# Side-chain edits in a minibinder against an Actinomycetes sensor histidine kinase

Target sequence: MADLPALARADATPTVEVSLVGSSTRLARPVDTALHRLAQESLTNAVRHARSATRVGIDVRREGDTVWLRVSDDGQTEPGPAPELGFGLRGMAERAQLLGGSLSAGPGPEGGWVVEAVLPVEALG

Starting binder sequence: SSAREAFIESTLEILKELLKEHKGMSDEEAKKEIKDFQKEYEQDVKERKKEGKEVNKYLIFLEHVAEVVLRILFN

Here is the predicted structure of the unmutated complex.
Amino acid sequence: MADLPALARADATPTVEVSLVGSSTRLARPVDTALHRLAQESLTNAVRHARSATRVGIDVRREGDTVWLRVSDDGQTEPGPAPELGFGLRGMAERAQLLGGSLSAGPGPEGGWVVEAVLPVEALG
Amino acid sequence: SSAREAFIESTLEILKELLKEHKGMSDEEAKKEIKDFQKEYEQDVKERKKEGKEVNKYLIFLEHVAEVVLRILFN
Repeated sequence: MADLPALARADATPTVEVSLVGSSTRLARPVDTALHRLAQESLTNAVRHARSATRVGIDVRREGDTVWLRVSDDGQTEPGPAPELGFGLRGMAERAQLLGGSLSAGPGPEGGWVVEAVLPVEALG
Repeated sequence: SSAREAFIESTLEILKELLKEHKGMSDEEAKKEIKDFQKEYEQDVKERKKEGKEVNKYLIFLEHVAEVVLRILFN
């Protein structure tokens, strides 16, 4: 039986990268609630790959009257067609549309999984 | 584990620097916010364990990280 001491497990600890761009601002309450729920659901999806991922990215931007959220990881991408959104993210995509925004999710260009959401600072209505 | 503790510590340092950079906090103010953050995280883990739920401490920690990150820009 081969020994497995000191295998390259130094990379077993994932890292978090955070990017914040834009001025501090207050969001309309329904937009704020949706954004926090979107972040939670996105992270749940990313962490399902956490044992194969070495990095999780959280990018948040405010550009004028628009908020952009991106949650990504560098985990393994399934071969074949892009998977569809899970129930949680599908519901949040519908909520984003009702608020005048959008949500998409899929494999990243360099592998891994990416969830992107765009929401207005102010809710419709 | 030691790897999970290292992950938590390095991430808390990132959050501390973000608070100082984006909220203008002093080092002491940022340290207090991080301490409060850790208490909230630990309490959340304890509550979920009491409810008999499967507990993924890594996921719970990241959820709390995301809350802080969003509050920095959208308070």

The site on the kinase combines a helix face running from Asp32 to Val47, strands carrying Val16, Val18, Leu20 and Val60, and loops around Pro14 and Thr25. The 75-residue binder meets it with helices 1 and 3.

All structures and outcomes are computed predictions, not laboratory measurements. Each variant is compared with the baseline, the best design up to that point.

## Glu67→Val

Glu67→Val is predicted to be severely damaging. In the baseline, this helix 3 glutamate lies against target His36 and hydrogen-bonds to it. Valine cannot make that bond and is less suited to a helix, either of which may explain why the variant has no reliable placement on the target.

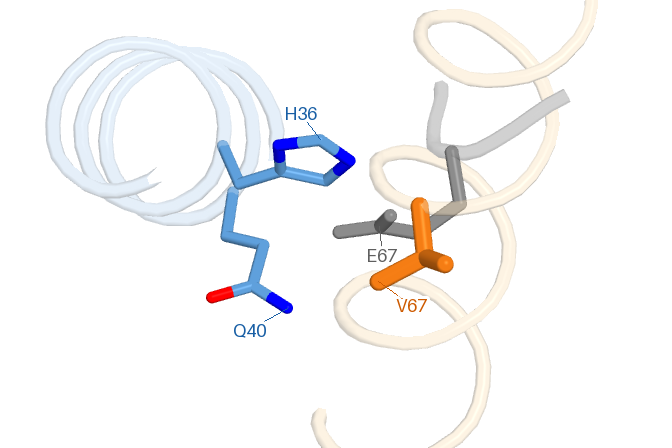
Glu67→Val near target His36 and Gln40, with the old side chain gray, the new one orange and target residues blue. Dashes in these pictures mark polar contacts in a single prediction; a bond that most other predictions lack is treated as absent in the text.

## Ala3→Asp + His22→Tyr + Tyr58→Phe

Ala3→Asp + His22→Tyr + Tyr58→Phe is predicted to be tolerated, without gain, and is not kept. In helix 1, Asp3 loses a backbone hydrogen bond to target Thr13, while Tyr22 stays against target Leu20 and bonds to its backbone. In helix 3, Phe58 retains target Pro14 but exchanges Val47 for Leu7. Gains and losses may cancel.

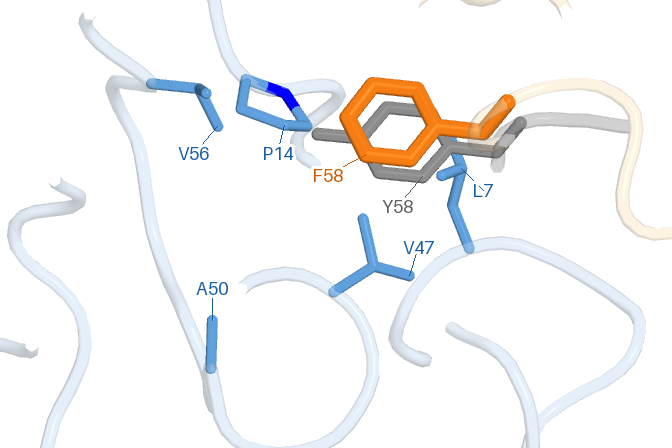
Tyr58→Phe with target Leu7, Pro14 and Val47.

## Leu62→Arg

Leu62→Arg is predicted to diminish binding sharply. The helix 3 leucine rests on target Leu43, and its replacement leaves no dependable model of the complex. A long, charged side chain is probably hard to accommodate on this hydrophobic patch.

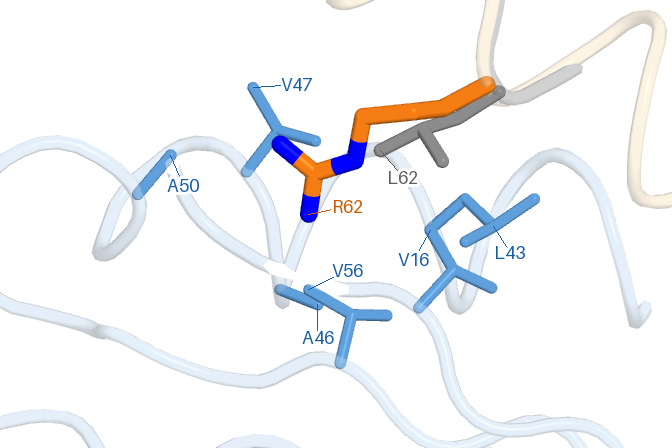
Leu62→Arg overlaid on the baseline pose, with target Val16, Leu43 and Val47.

## Leu62→Val

Leu62→Val is also predicted to be severely damaging, and the binder's position becomes uncertain. Hydrophobicity alone appears insufficient here: the shorter, β-branched valine may fit poorly against target Leu43 or weaken helix 3.

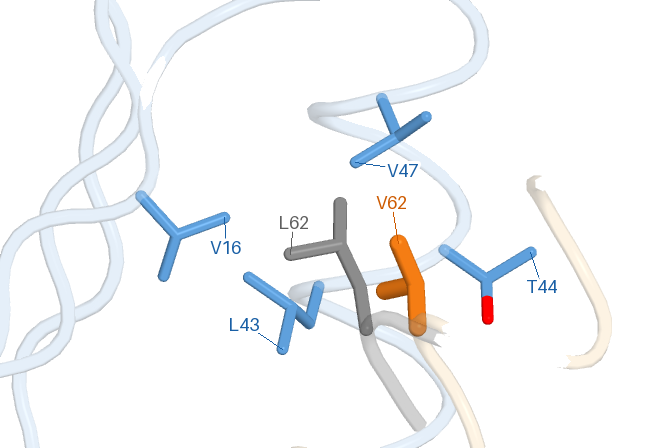
Leu62→Val with target Val16, Leu43, Thr44 and Val47.

## Phe74→Tyr

Phe74→Tyr is predicted to diminish binding greatly. Near the end of helix 3, Phe74 occupies a pocket formed by target Thr25, Leu27, Leu35, Val60, Arg62 and Val67. The variant cannot be placed with confidence, suggesting that this largely nonpolar pocket lacks room or a partner for the added hydroxyl.

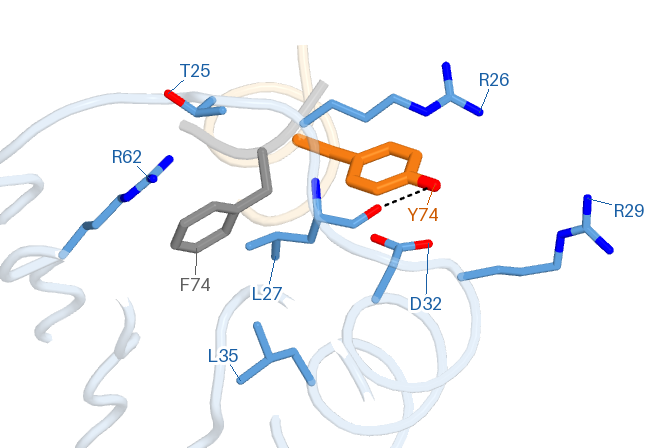
Phe74→Tyr with target Thr25, Leu27, Asp32 and Leu35.

## Leu73→Met

Leu73→Met is predicted to boost binding and becomes the baseline. This helix 3 position keeps its contact with target Val60 and its main-chain hydrogen bond with Thr25, while trading Arg61 for Leu20. Flexible methionine may settle more easily onto the hydrophobic strands. Other contacts shift too: binder Ile14 reaches target Val18, and binder Asn75 loses its bond to target Ser24.

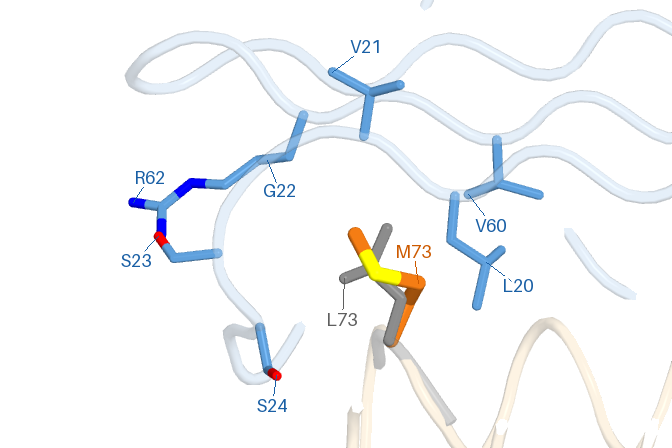
Leu73→Met with target Leu20, Ser24 and Val60.

## Glu63→Tyr

Glu63→Tyr is predicted to be advantageous and is carried forward. Glutamate at this helix 3 position touches only target Gln40. Tyrosine keeps that contact, lies against Leu43 and hydrogen-bonds to Thr44. A nonpolar ring with a polar tip appears well matched to this mixed stretch of the target helix.

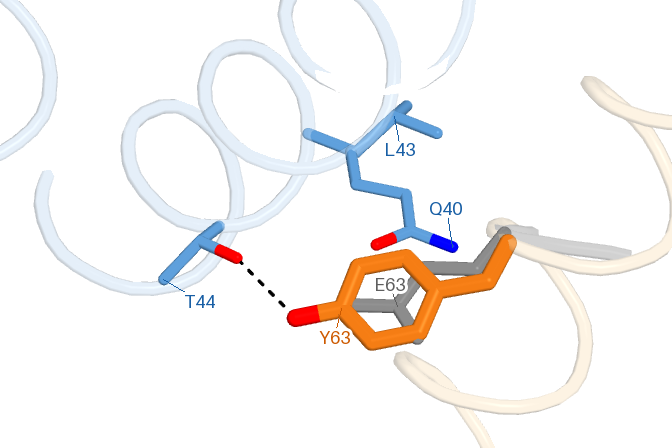
Glu63→Tyr with target Gln40, Leu43 and Thr44.

## Glu67→Asp

Glu67→Asp is predicted to diminish binding, so glutamate stays. Aspartate still touches target His36, but its hydrogen bond goes to target Gln40 instead. Since the charge is unchanged, the cost plausibly comes from the shorter side chain missing the His36 bond in this setting.

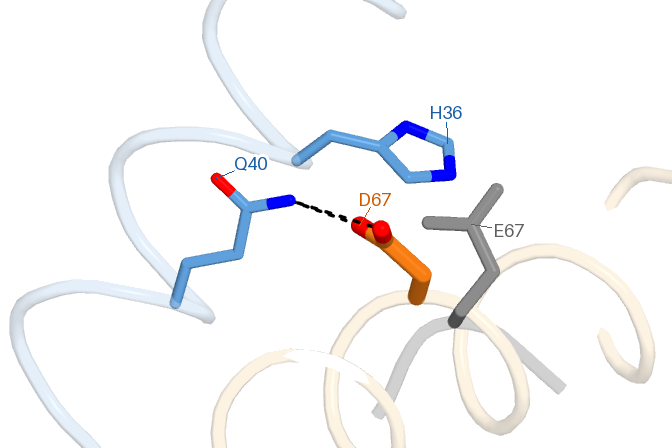
Glu67→Asp with target His36 and Gln40.

## Arg4→Glu + Tyr63→Arg + Phe74→Asn

Arg4→Glu + Tyr63→Arg + Phe74→Asn is predicted to be severely damaging. The binder adopts a different pose: Arg63 lies on target Val18, and Asn74 sits outside the pocket, touching target Pro14 and bonding to the Ala53 backbone. Position 4 in helix 1 loses its marginal contact with target Thr13. Removing both aromatic rings probably drives the rearrangement, although the individual effects are not separated.

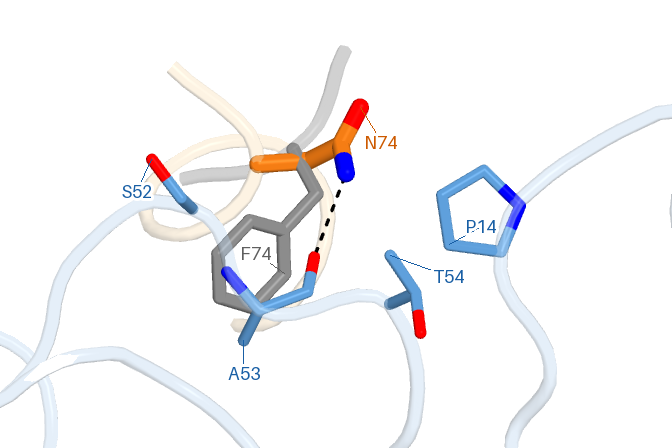
Phe74→Asn with target Pro14 and Ala53, the baseline binder overlaid on the variant's pose.

## Phe74→Glu

Phe74→Glu is predicted to diminish binding steeply, and no convincing complex emerges. Glutamate would put a carboxylate where the ring meets target Leu27, Leu35, Val60 and Val67, with little to repay the cost of removing that charge from water.

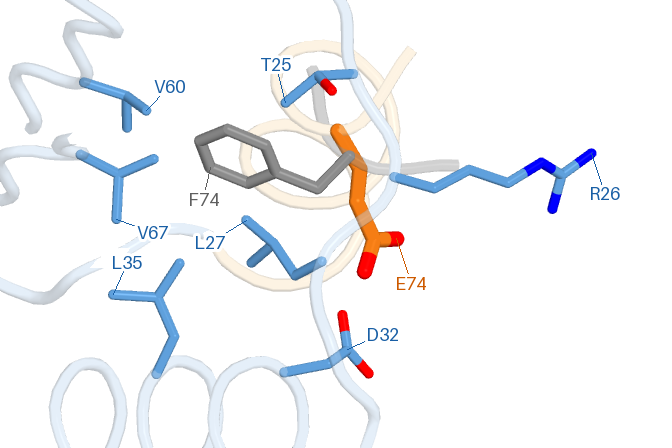
Phe74→Glu overlaid on the baseline pose, with target Leu27, Leu35, Val60 and Val67.

## Arg4→Tyr + Tyr58→Met + Ile72→His

Arg4→Tyr + Tyr58→Met + Ile72→His is predicted to be damaging and is dropped. Tyr4 finds no lasting partner, and position 58 moves from target Val47 to Leu7 and Ala8. In helix 3, His72 gives up isoleucine's contact with target Leu20 and its backbone hydrogen bond to Ser24. That loss is a plausible cause, but the other edits may contribute.

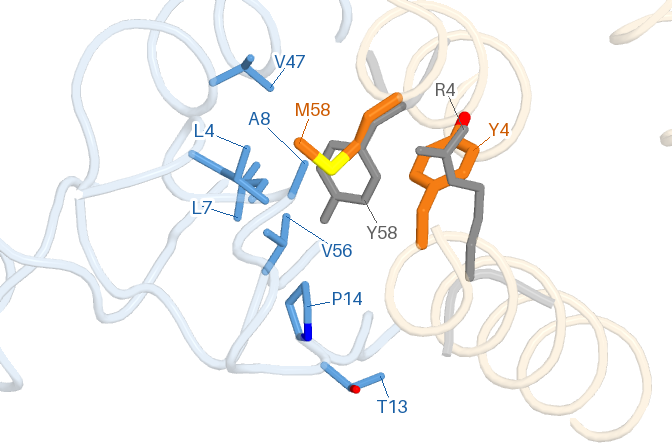
Tyr58→Met and Arg4→Tyr with target Leu7, Ala8, Thr13 and Val47.

## Asn56→Asp

Asn56→Asp is predicted to diminish binding. This binder loop residue only grazes target Val47, and aspartate makes no persistent contact. Elsewhere, binder Ile14 loses target Val18. These small changes do not clearly explain the result.

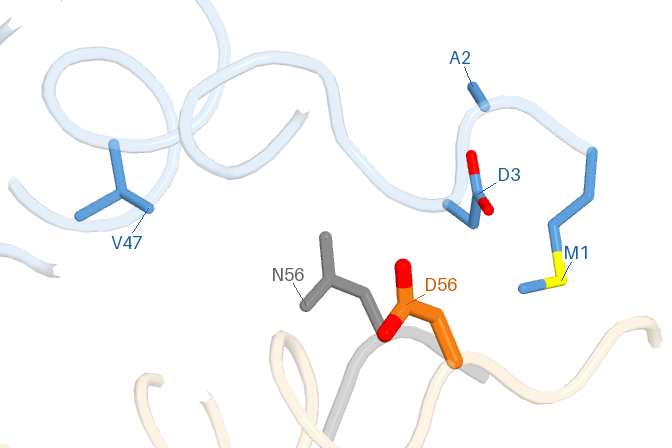
Asn56→Asp with target Met1, Asp3 and Val47.

## Phe7→Met + Glu54→Lys + Asn75→Gln

Phe7→Met + Glu54→Lys + Asn75→Gln is predicted to boost binding, and all three edits enter the baseline. In helix 1, Met7 retains target Thr13 and Val16 but releases Pro14 and Thr15. The loop positions 54 and 75 make little or no contact before or after. Binder Tyr58 gains a hydrogen bond to the target Pro14 backbone, and binder Leu62 reaches target Val16. The benefit may therefore be indirect, and no single edit can be credited.

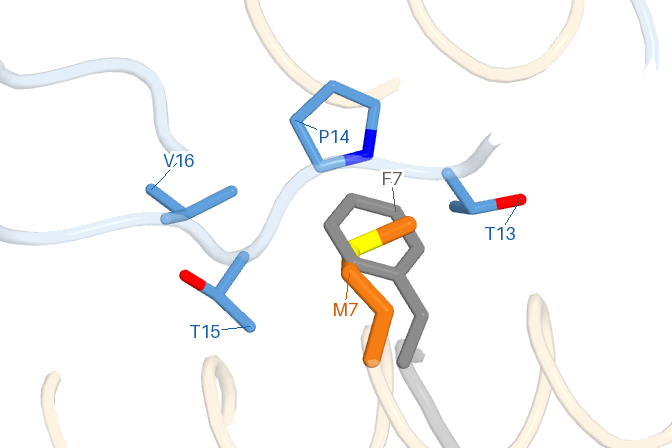
Phe7→Met with target Thr13, Pro14, Thr15 and Val16.

## Met73→Leu

The reversion Met73→Leu is predicted to be tolerated, with essentially no change, and methionine stays. Leucine keeps target Leu20 and the Thr25 bond, loses Val60, and takes over the backbone bond to target Ser24 from binder Ile72. Leucine now reaches Leu20 too, which may be why methionine's earlier advantage does not recur.

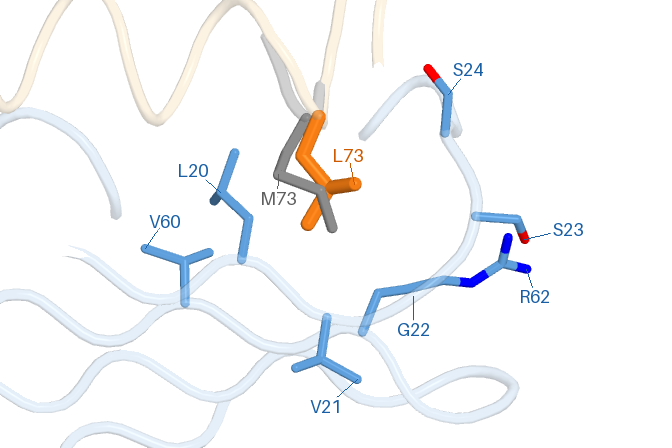
Met73→Leu with target Leu20, Ser24 and Val60.

## Glu67→Phe + Val69→Pro + Gln75→Asn

Glu67→Phe + Val69→Pro + Gln75→Asn is predicted to be severely damaging and yields no trustworthy pose. Phenylalanine cannot reproduce the hydrogen bond to target His36. Proline replaces a valine that rests on target Val18 and Leu20, and it probably distorts helix 3. Either could be responsible, whereas Asn75 is present in earlier baselines and is a less likely cause.

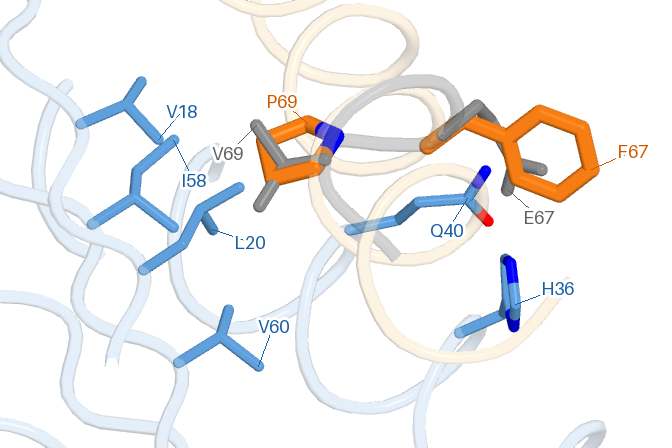
Val69→Pro and Glu67→Phe with target Val18, Leu20, His36 and Gln40.

## Tyr63→Asp

Tyr63→Asp is predicted to diminish binding greatly. Aspartate makes only a backbone hydrogen bond to target Gln40, giving up Leu43 and Thr44, and binder Leu59 loses those same two partners. New contacts from binder Leu62 and Ala66 to the target helix apparently do not compensate.

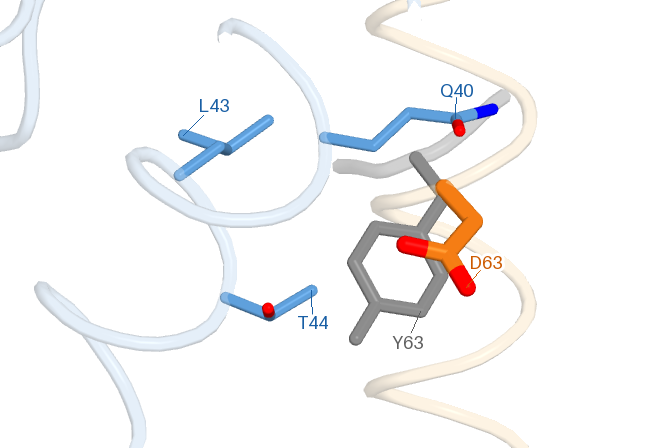
Tyr63→Asp with target Gln40, Leu43 and Thr44.

## Tyr63→Ser

Tyr63→Ser is likewise predicted to be severely damaging. Serine hydrogen-bonds to target Gln40 but reaches neither Leu43 nor Thr44. Because serine is neutral, insufficient reach is a better shared explanation for these two variants than charge.

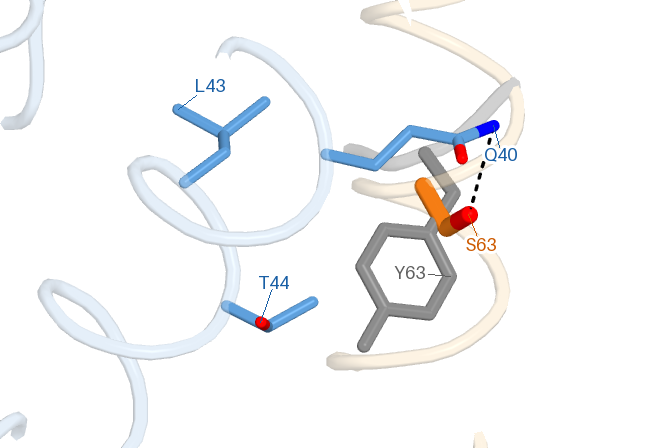
Tyr63→Ser with target Gln40, Leu43 and Thr44.

## Phe74→Val

Phe74→Val is predicted to diminish binding. Of the target's pocket residues, valine touches only Leu27, and binder Leu18 and Val69 both lose target Leu20. The penalty is milder than those seen with tyrosine or glutamate, suggesting that an underfilled pocket costs less than a polar group within it.

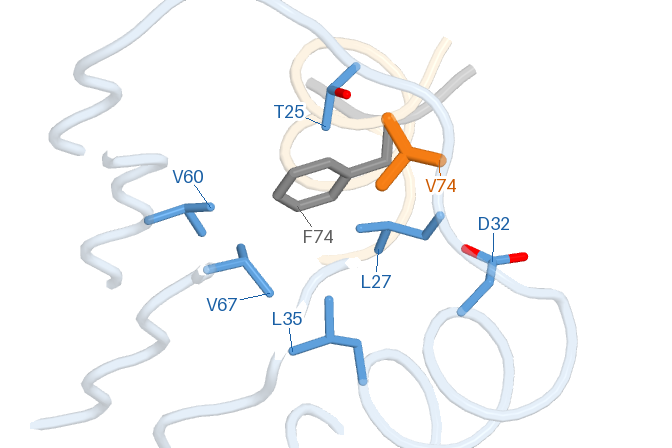
Phe74→Val with target Leu27, Leu35, Val60 and Val67.

## Arg4→Met + Tyr63→Gln + Glu67→Asp

Arg4→Met + Tyr63→Gln + Glu67→Asp is predicted to be tolerated, roughly matching the baseline without replacing it. Met4 remains peripheral. Gln63 loses target Leu43 but hydrogen-bonds to Gln40 and Thr44, so a ring seems dispensable in this combination. Asp67 now bonds to target His36 as well as Gln40, which may explain why the penalty of the single edit is not apparent.

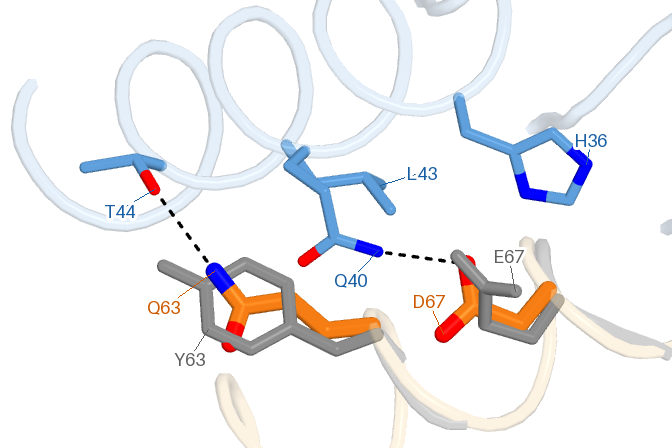
Tyr63→Gln and Glu67→Asp with target His36, Gln40, Leu43 and Thr44.

## Final design

The best design carries Phe7→Met + Glu54→Lys + Glu63→Tyr + Leu73→Met + Asn75→Gln. It is predicted to bind far better than the starting design, and its interface is modelled with confidence.

Final sequence: SSAREAMIESTLEILKELLKEHKGMSDEEAKKEIKDFQKEYEQDVKERKKEGKKVNKYLIFLYHVAEVVLRIMFQ

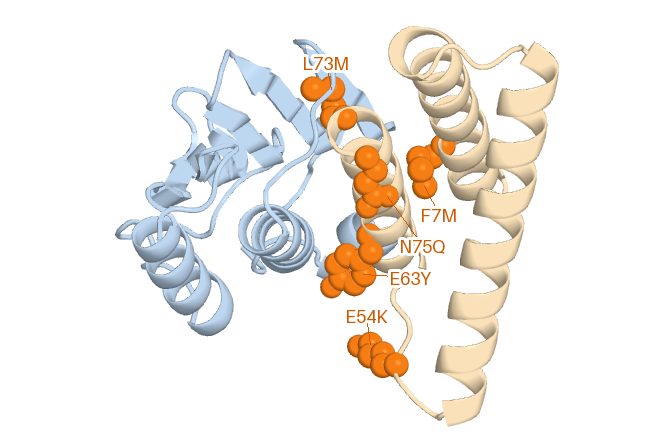
The final complex, with the target pale blue, the binder pale orange and side chains that differ from the start as orange spheres.

## What this target wants from a binder

The predictions favor a hydrophobic face spanning the target's strands and helix. Binder Met7, Thr11, Ile14, Leu18 and His22 follow the strand bearing target Val16, Val18 and Leu20. Helix 3 supplies most of the remaining interface, including Tyr58, Leu59, Val69, Leu70 and Ile72. Position 62 does best with leucine against target Leu43, position 73 accepts methionine or leucine in the final background, and position 74 does best with phenylalanine filling the nonpolar pocket.

Along the target helix, the predictions favor hydrogen bonds to particular partners. Binder position 63 needs a side chain that bonds to target Thr44, as tyrosine does and glutamine does in one combination. Position 67 favors an acid bonded to target His36, more dependably glutamate than aspartate.

They disfavor polar or undersized residues at binder position 74, arginine or valine at 62, short side chains at 63, nonpolar ones at 67, aspartate at 56, and probably proline within helix 3.